The target is caltractin from Archelosauria, a calcium-binding protein, and the binder is a 115-residue nanobody. Residues are numbered sequentially along each chain, not by an antibody scheme.

Target sequence: MASNYRKAGLGAVQRKKSGLKPELTEEQKQEIREAFDLFDTDGSGSIDVKELKVAMRALGFEPKKEEIKKMIADIDKEGNGTIDFEVFLAMMTQKMSEKDSKEEILKAFRLFDDDGTGKISFKNLKRVAKELGENLTDEELQEMIDEADRDGDGEVNEQEFLRIMKKTSLY

Starting design: EVQLVESGGGLVQTGDSLRLSCAASGSSFRIYVLAWFRQAPGKQRELVARVFGDGNRDYADFAKVRFTISRDTAKQTVYLQMSSLRPEDTAVYYCAVGFWNRDYWGQGTQVTVSS

Co-folded model of the target and the binder:
Amino acid sequence: MASNYRKAGLGAVQRKKSGLKPELTEEQKQEIREAFDLFDTDGSGSIDVKELKVAMRALGFEPKKEEIKKMIADIDKEGNGTIDFEVFLAMMTQKMSEKDSKEEILKAFRLFDDDGTGKISFKNLKRVAKELGENLTDEELQEMIDEADRDGDGEVNEQEFLRIMKKTSLY
Amino acid sequence: EVQLVESGGGLVQTGDSLRLSCAASGSSFRIYVLAWFRQAPGKQRELVARVFGDGNRDYADFAKVRFTISRDTAKQTVYLQMSSLRPEDTAVYYCAVGFWNRDYWGQGTQVTVSS
Repeated sequence: MASNYRKAGLGAVQRKKSGLKPELTEEQKQEIREAFDLFDTDGSGSIDVKELKVAMRALGFEPKKEEIKKMIADIDKEGNGTIDFEVFLAMMTQKMSEKDSKEEILKAFRLFDDDGTGKISFKNLKRVAKELGENLTDEELQEMIDEADRDGDGEVNEQEFLRIMKKTSLY
Repeated sequence: EVQLVESGGGLVQTGDSLRLSCAASGSSFRIYVLAWFRQAPGKQRELVARVFGDGNRDYADFAKVRFTISRDTAKQTVYLQMSSLRPEDTAVYYCAVGFWNRDYWGQGTQVTVSS
């Protein structure tokens, strides 16, 4: 019997196991098509990589310069200077999935920040840990704050919280 | 420390249904993401389903039709209802909770689906 071994490793390497990916709605797929078509003026099925940032803004994203450079480097490894629709669709599908997780994480942020200061304090974290049933020491709680606190102000803002929450397997 | 205890696994036949339960410590389900993962022999652990603090649910493609995640905050329990089970669903099923940068895992419960 011949081996049915497929290069599952290649397929697994190309797929990210970052958790659930919600399927895009037909409305979301149509929005992506429309944004792409706006810049595919000759109907070739490809757009110039220079148009990537503007096409993403048409979909409501605000990518940073470094983010765009990385995205282009990841997809245009041969230096062709163009992006076809399937690549664009895959990129935007991933970005929309990240946006969905961001909304859930920001809802959690508001539950931590129950005094409404716009930041998660040590007091906020201690309260939530107690509600969870954790027996974390003040030292452990402070270490959690310190790991998340990139700007050094002793509290955790929304961006810092988003970053730390995405480190778990569940977001 | 958060503790998770799974139950409800076992040996079943193709086409059967099975309900997994996971008892979780704590009372603040609004803050948790709660999830079921599975790991078949020789495969990587994969997400099956998750429920967020606001009640929204996500499912892996293989689970969308046949499995339902739910929670009962009064009992501090999360469930995975599995229907139309197939041999490829054979795996150890793990309950998981996320808090800050921490993942808490249960011991796993074996589900075996025979032909």

All structures and binding outcomes here are computed, and none has been measured.

The starting design sits mainly against the target's C-terminal half. From CDR3, Trp100 nestles among target Phe112, Ile120, Leu125, Met144, Val156, Phe161 and Ile164, and hydrogen-bonds to the Met144 backbone. Its neighbor Phe99 lies against target Phe112, Val128, Ala129, Leu132 and Met144. In CDR1, Ile31 meets target Leu111 and Phe112, while Tyr32 meets Leu132. Binder Val33, Phe37, Arg50, Phe52 and Asp103 gather around the target's tail, Thr168 to Tyr171, and CDR2 also faces the charged target residues Glu104 and Lys107. This design is the first lead, and each variant is built on and compared with the current lead.

Is I31L/A96R/W100I predicted to be an upgrade?

Result: No, a large downgrade. The model cannot place this variant reliably. Isoleucine is much smaller than Trp100 and lacks its ring NH, so it probably underfills the hydrophobic pocket. A96R also puts a long, charged side chain where alanine met target Leu170, and I31L reshapes a nonpolar contact. Any of these could contribute.

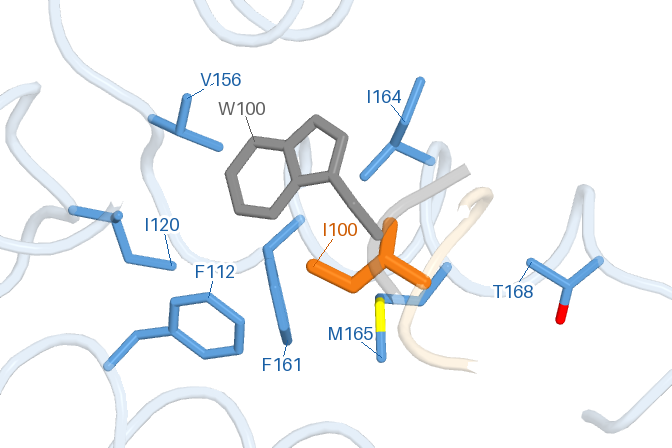
W100I laid onto the earlier pose near target Phe112, Ile120 and Phe161, with the old side chain gray, the new one orange and target residues blue. Here and below, any dashes link polar atoms that lie close in one sampled model; the discussion ignores those that don't recur across predictions.

What is the computed verdict on S28R/L34I/D58S: a help, a hindrance, or neither?

Result: Neither, really. In CDR1, Arg28 only grazes target Glu131 and Leu132, forming no salt bridge, and Ile34 stays as marginal to target Leu170 as leucine was. The pose shifts, and position 58 in CDR2 trades target Leu20 for Pro22. These peripheral contacts seem to matter little.

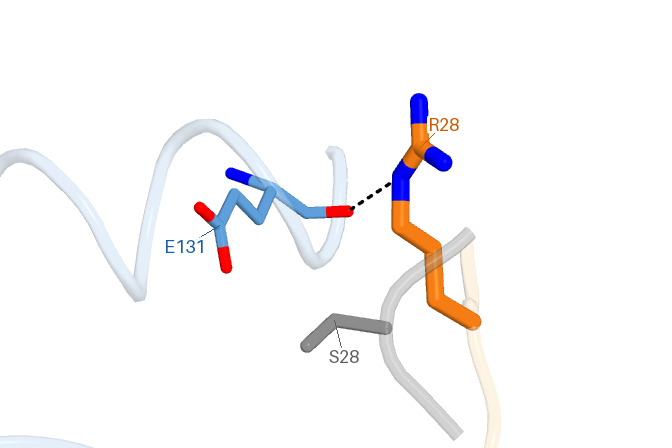
S28R beside target Glu131.

How does L34W/N101M/R102L alter the modelled interaction?

Result: The interaction is diminished, and no dependable pose emerges. Methionine cannot reproduce the hydrogen bond from Asn101 to target Glu147. Leu34 and Arg102 had little target contact, but a bulky tryptophan at 34 may disturb the nanobody's own core. The mutations' separate effects are unknown.

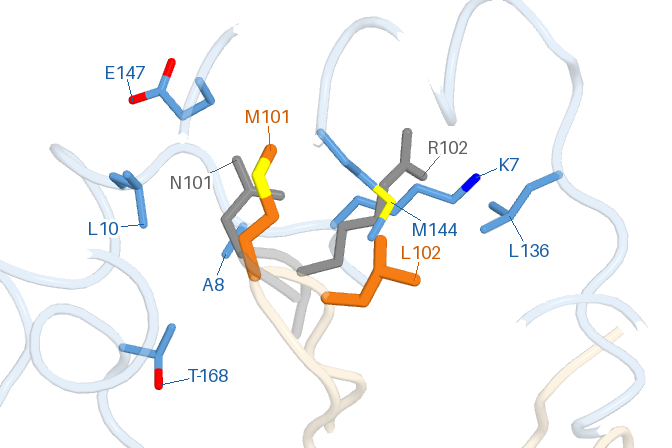
N101M and R102L near target Leu136, Met144 and Glu147.

Is the D103S variant predicted to bind more strongly?

Result: No, it appears comparable. In CDR3, Asp103 hydrogen-bonds to target Ser169, whereas serine merely brushes Thr168 and Leu170. Binder Lys64 also loses its salt bridge to target Glu23. New hydrogen bonds from binder Glu1 and Ser27 to the backbone of target Gly133 and Glu131 may compensate.

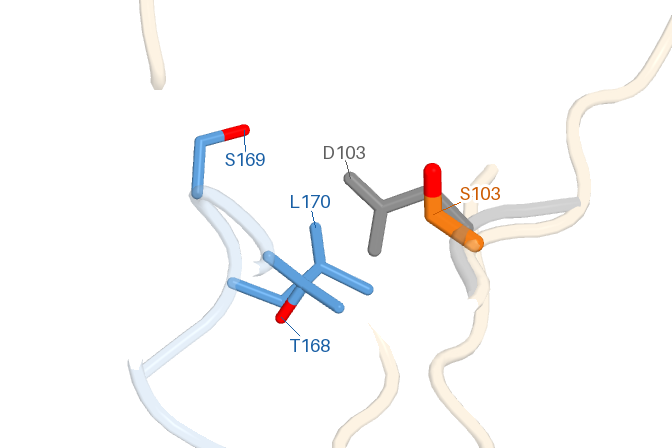
D103S beside target Thr168, Ser169 and Leu170.

What binding outcome is expected for Y59L?

Result: Likely comparable to the current lead. Tyr59 in CDR2 only skims target Leu20, and leucine makes no lasting contact, so there seems to be little to lose.

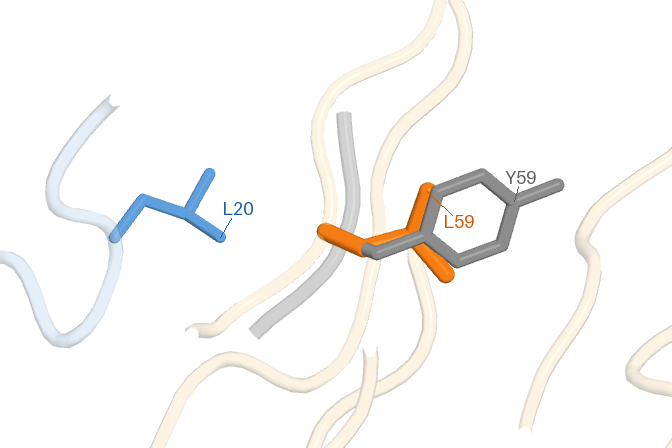
Y59L near target Leu20.

Does S28D/Y59G/D103T weaken predicted binding?

Result: No, binding looks unaffected. Asp28 and Gly59 remain at the fringe. Thr103 gives up the hydrogen bonds to target Ser169 and rests against Leu170, while the pose shifts and binder Asp54 no longer lies against target Lys107. As with serine, the aspartate at 103 appears replaceable.

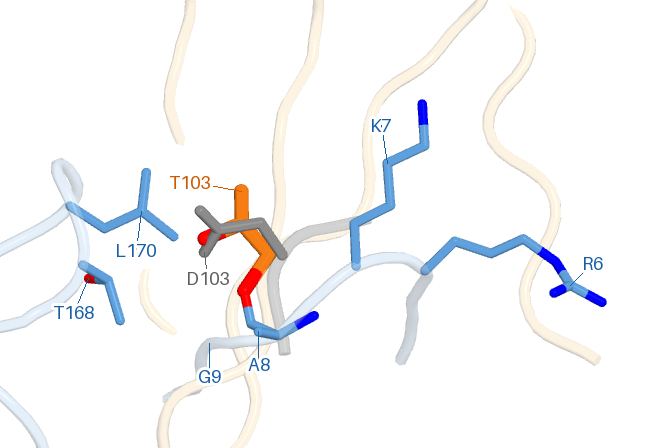
D103T near target Thr168 and Leu170, with the old binder laid onto the new pose.

Is D58S alone an upgrade in the model?

Result: No, more of a sidegrade. Serine drops the contact Asp58 made with target Leu20 and finds no stable substitute, which suggests that this contact contributes little.

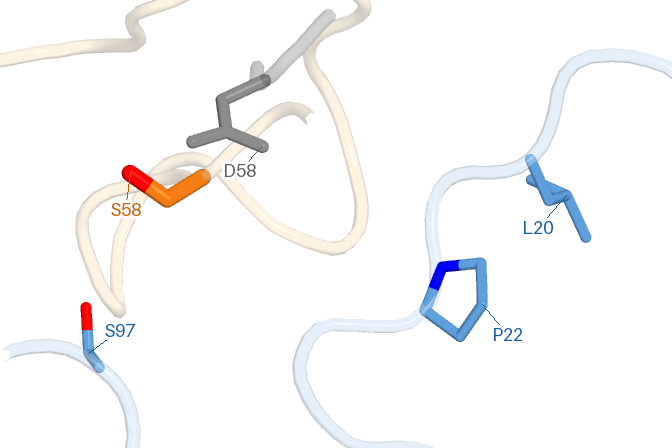
D58S near target Leu20 and Pro22.

Is V33P expected to help binding, hinder it, or neither?

Result: A help, and this variant becomes the current lead. Proline keeps valine's nonpolar contacts with target Leu170 and Tyr171. The gains come elsewhere: binder Tyr32 now touches target Val128 and hydrogen-bonds to its backbone, and binder Glu1 makes a backbone hydrogen bond with target Gly133. Proline restricts backbone rotation, so it may hold CDR1 in a shape that suits this surface.

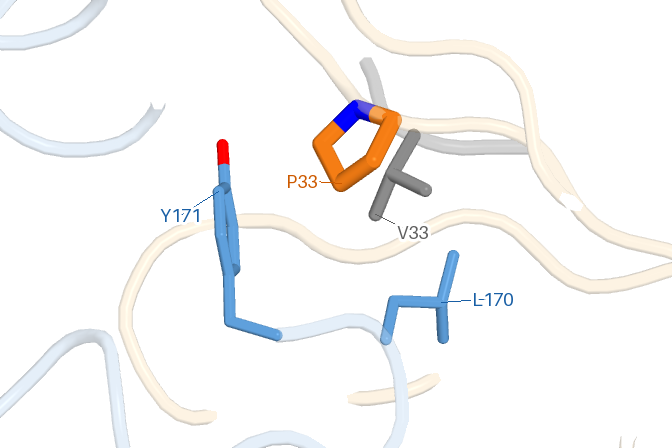
V33P against target Leu170 and Tyr171.

What does S27R/S28T/Y104P do to the predicted interaction?

Result: The interaction is greatly diminished, with no trustworthy placement. Both serines had only glancing contacts, whereas Tyr104 in CDR3 lay against target Tyr5, Leu132 and Glu134 and hydrogen-bonded to Glu134. Proline removes that aromatic ring and hydroxyl and could bend the loop. It is the likeliest culprit, though it was not tried alone.

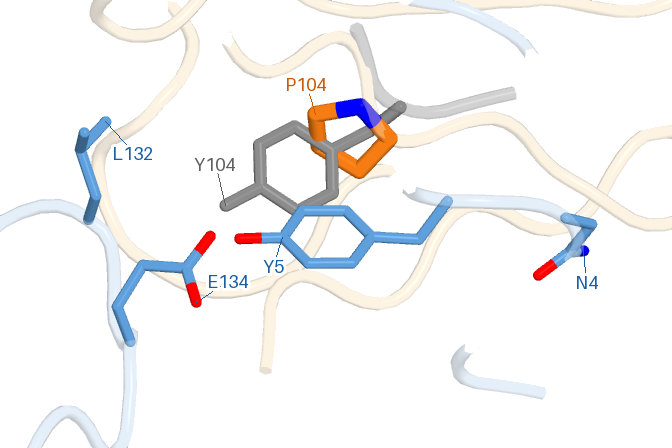
Y104P near target Tyr5, Leu132 and Glu134.

Is the R102P variant predicted to bind more tightly?

Result: No, it appears to bind far more weakly, and the model finds no convincing pose. Arg102 only brushes target Tyr5, Leu136, Met144 and Thr168, so lost contacts hardly explain this. Proline may instead distort the CDR3 backbone that presents Phe99 and Trp100.

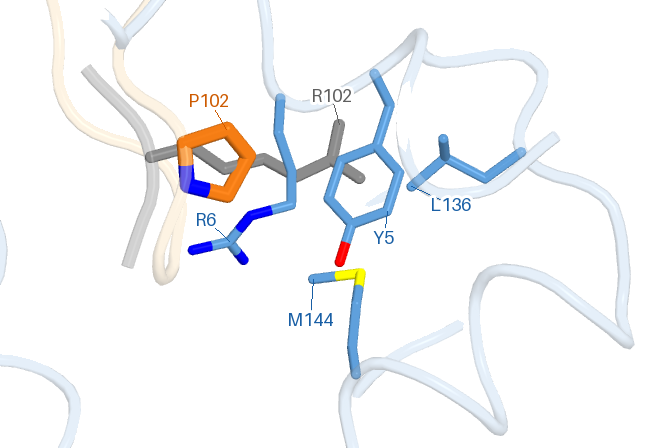
R102P near target Tyr5, Leu136 and Met144.

How is F99V expected to compare with the current lead?

Result: Likely impaired. Phe99 fills a hydrophobic patch formed by target Phe112, Leu125, Val128, Ala129, Leu132 and Met144, while valine only grazes Glu134 and Thr168. The pose shifts, and binder Tyr32 loses its hydrogen bond to target Val128 while picking up Met165. Being nonpolar seems insufficient here without the ring's size and reach.

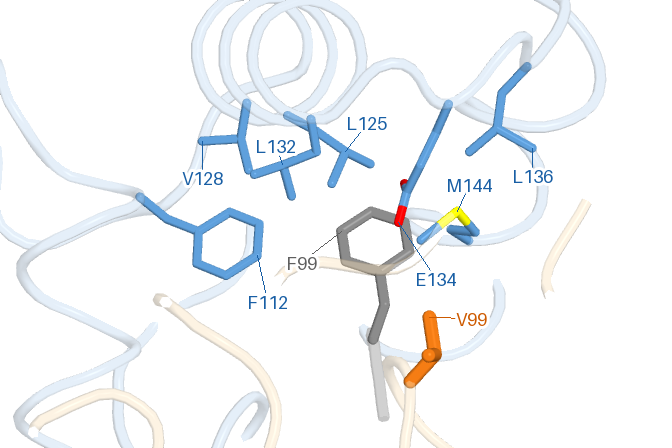
F99V among target Phe112, Leu125, Val128, Leu132 and Met144.

Does R50G/F52S/N56G weaken binding in the model?

Result: Yes, severely, and the binder can no longer be placed with confidence. Arg50 hydrogen-bonded to the backbone of target Leu170, Phe52 lay against Glu104 and Tyr171, and Asn56 hydrogen-bonded to Glu104. Shrinking them together probably strips CDR2 of its hold on the tail and the nearby helix.

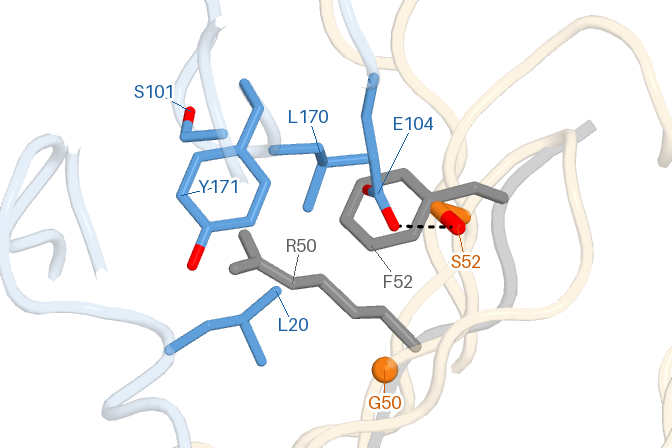
F52S and R50G near target Glu104, Leu170 and Tyr171.

Is D54S/R57E/N101D a predicted upgrade?

Result: Yes, an upgrade, and all three mutations pass into the current lead. Asp54 formed a salt bridge with target Lys107 but sat near the like charge of Glu104. Neutral serine gives up the bridge and hydrogen-bonds to Glu104, plausibly relieving repulsion. Asp101 keeps its contacts with target Ile164 and Lys167 and adds a salt bridge to Lys7 and a backbone hydrogen bond to Ala8, although it lies near acidic Glu147. Position 57 has no persistent contact before or after. No single mutation can be credited.

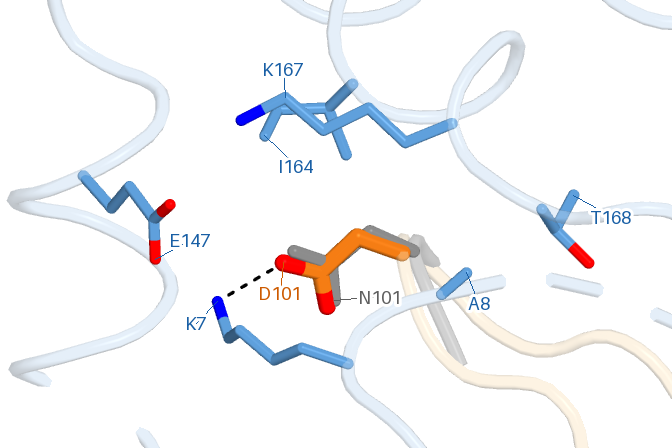
N101D among target Lys7, Ala8, Glu147, Ile164 and Lys167.

What is the model's verdict on G55H: help, hindrance, or neither?

Result: A hindrance. Histidine adds a hydrogen bond to target Lys107 where glycine had no regular contact. However, the pose shifts, separating binder Ile31 from target Phe112 and binder Tyr32 from target Val128. The CDR2 turn may need glycine's small size or backbone freedom more than it needs another bond.

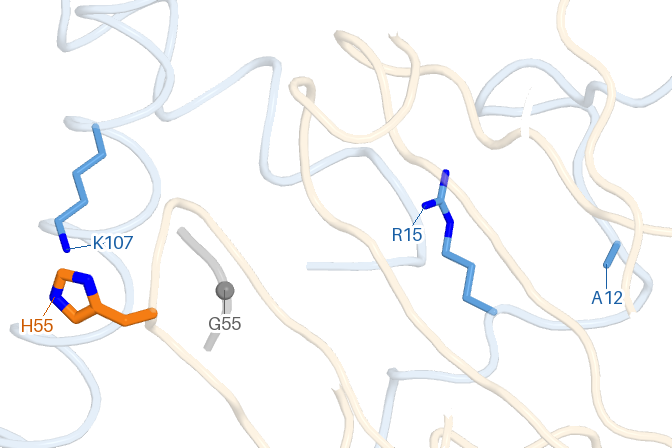
G55H near target Lys107.

How does F52D change the computed interaction?

Result: The interaction is sharply diminished. The ring that lay against target Glu104 and Tyr171 gives way to a negative charge beside Glu104. Binder Asn56 loses its hydrogen bond to that glutamate, and CDR1 loses links to target Phe112 and Leu132. Lost packing and charge repulsion probably act together.

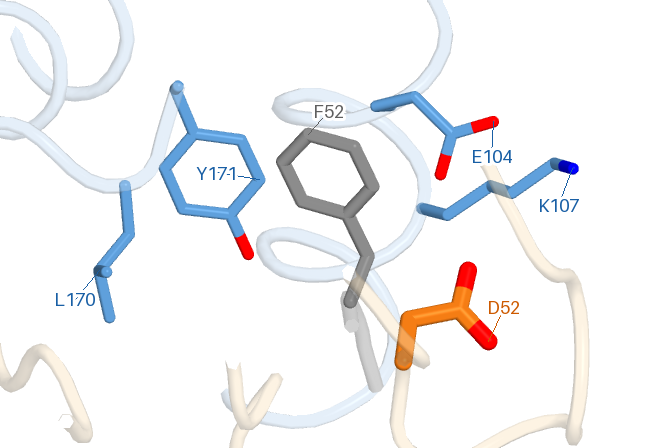
F52D near target Glu104 and Tyr171.

Is the Y32K variant predicted to bind more strongly?

Result: Yes, it appears to, and it becomes the current lead. Lysine gives up tyrosine's contacts with target Val128, but still lies along Leu132, hydrogen-bonds to its backbone and adds a salt bridge to Glu134. A nonpolar stem with a positive tip seems well suited to this acidic rim. The pose shifts, bringing binder Ser28 and Ile31 onto target Leu132 and binder Arg50 onto target Tyr171, while the nanobody's N-terminus loses contacts.

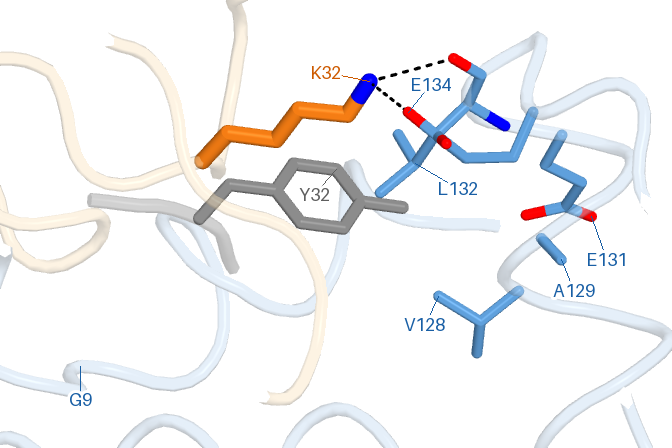
Y32K near target Val128, Leu132 and Glu134.

What is the expected outcome of D58G relative to the current lead?

Result: Likely much impaired, with no reliable pose. Asp58 touched target Leu20, but serine lost that contact harmlessly in the starting design, so the contact alone is a poor explanation. Glycine may loosen this strand, or the position may matter more in the changed lead.

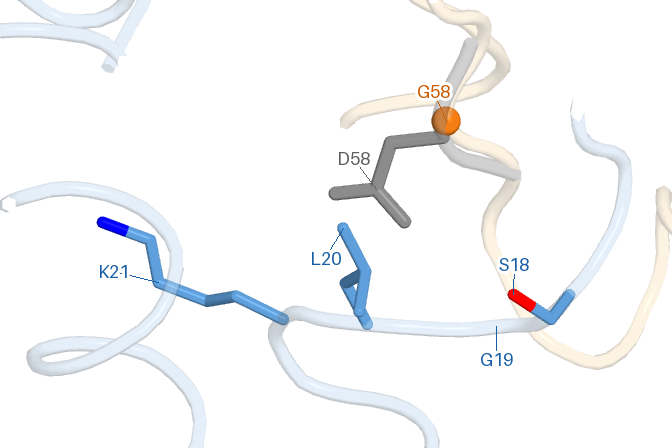
D58G laid onto the earlier pose near target Gly19, Leu20 and Lys21.

The best design overall carries Y32K/V33P/D54S/R57E/N101D. It is predicted to bind far better than the start, and its interface is modelled with confidence.

Final design: EVQLVESGGGLVQTGDSLRLSCAASGSSFRIKPLAWFRQAPGKQRELVARVFGSGNEDYADFAKVRFTISRDTAKQTVYLQMSSLRPEDTAVYYCAVGFWDRDYWGQGTQVTVSS

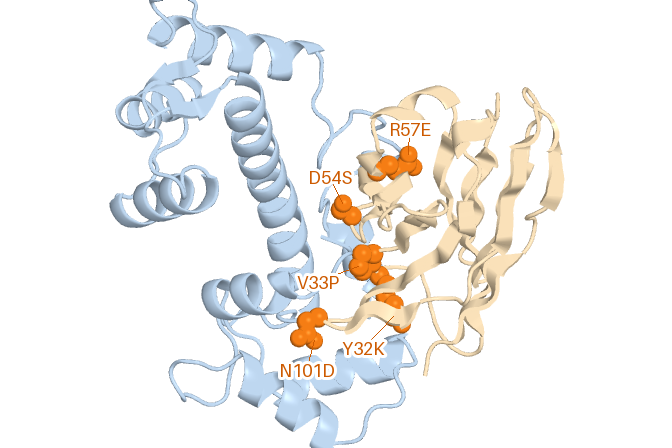
The whole final complex, with the target pale blue, the binder pale orange and side chains that differ from the start as orange spheres.

What does this target want from a binder?

The predictions favor large aromatic side chains at binder positions 99 and 100, filling the hydrophobic pocket around target Phe112, Leu125 and Met144. The evidence is direct for Phe99, while Trp100 was changed only alongside other residues. At the pocket's rim, they favor lysine at 32 to reach target Glu134, with Tyr104 kept beside that glutamate. Around the target's Leu170 and Tyr171, they favor proline at 33 and an aromatic ring at 52, supported by Arg50. Neutral hydrogen-bonding residues at 54 and 56 appear to suit target Glu104. Binder positions 28, 59 and 103 look tolerant.

The predictions argue against shrinking the aromatic anchors, placing an acid at 52, or putting histidine in place of Gly55. They also disfavor proline at 102, probably proline at 104, and glycine at 58. Even a residue that scarcely meets the target may be holding the important side chains in place.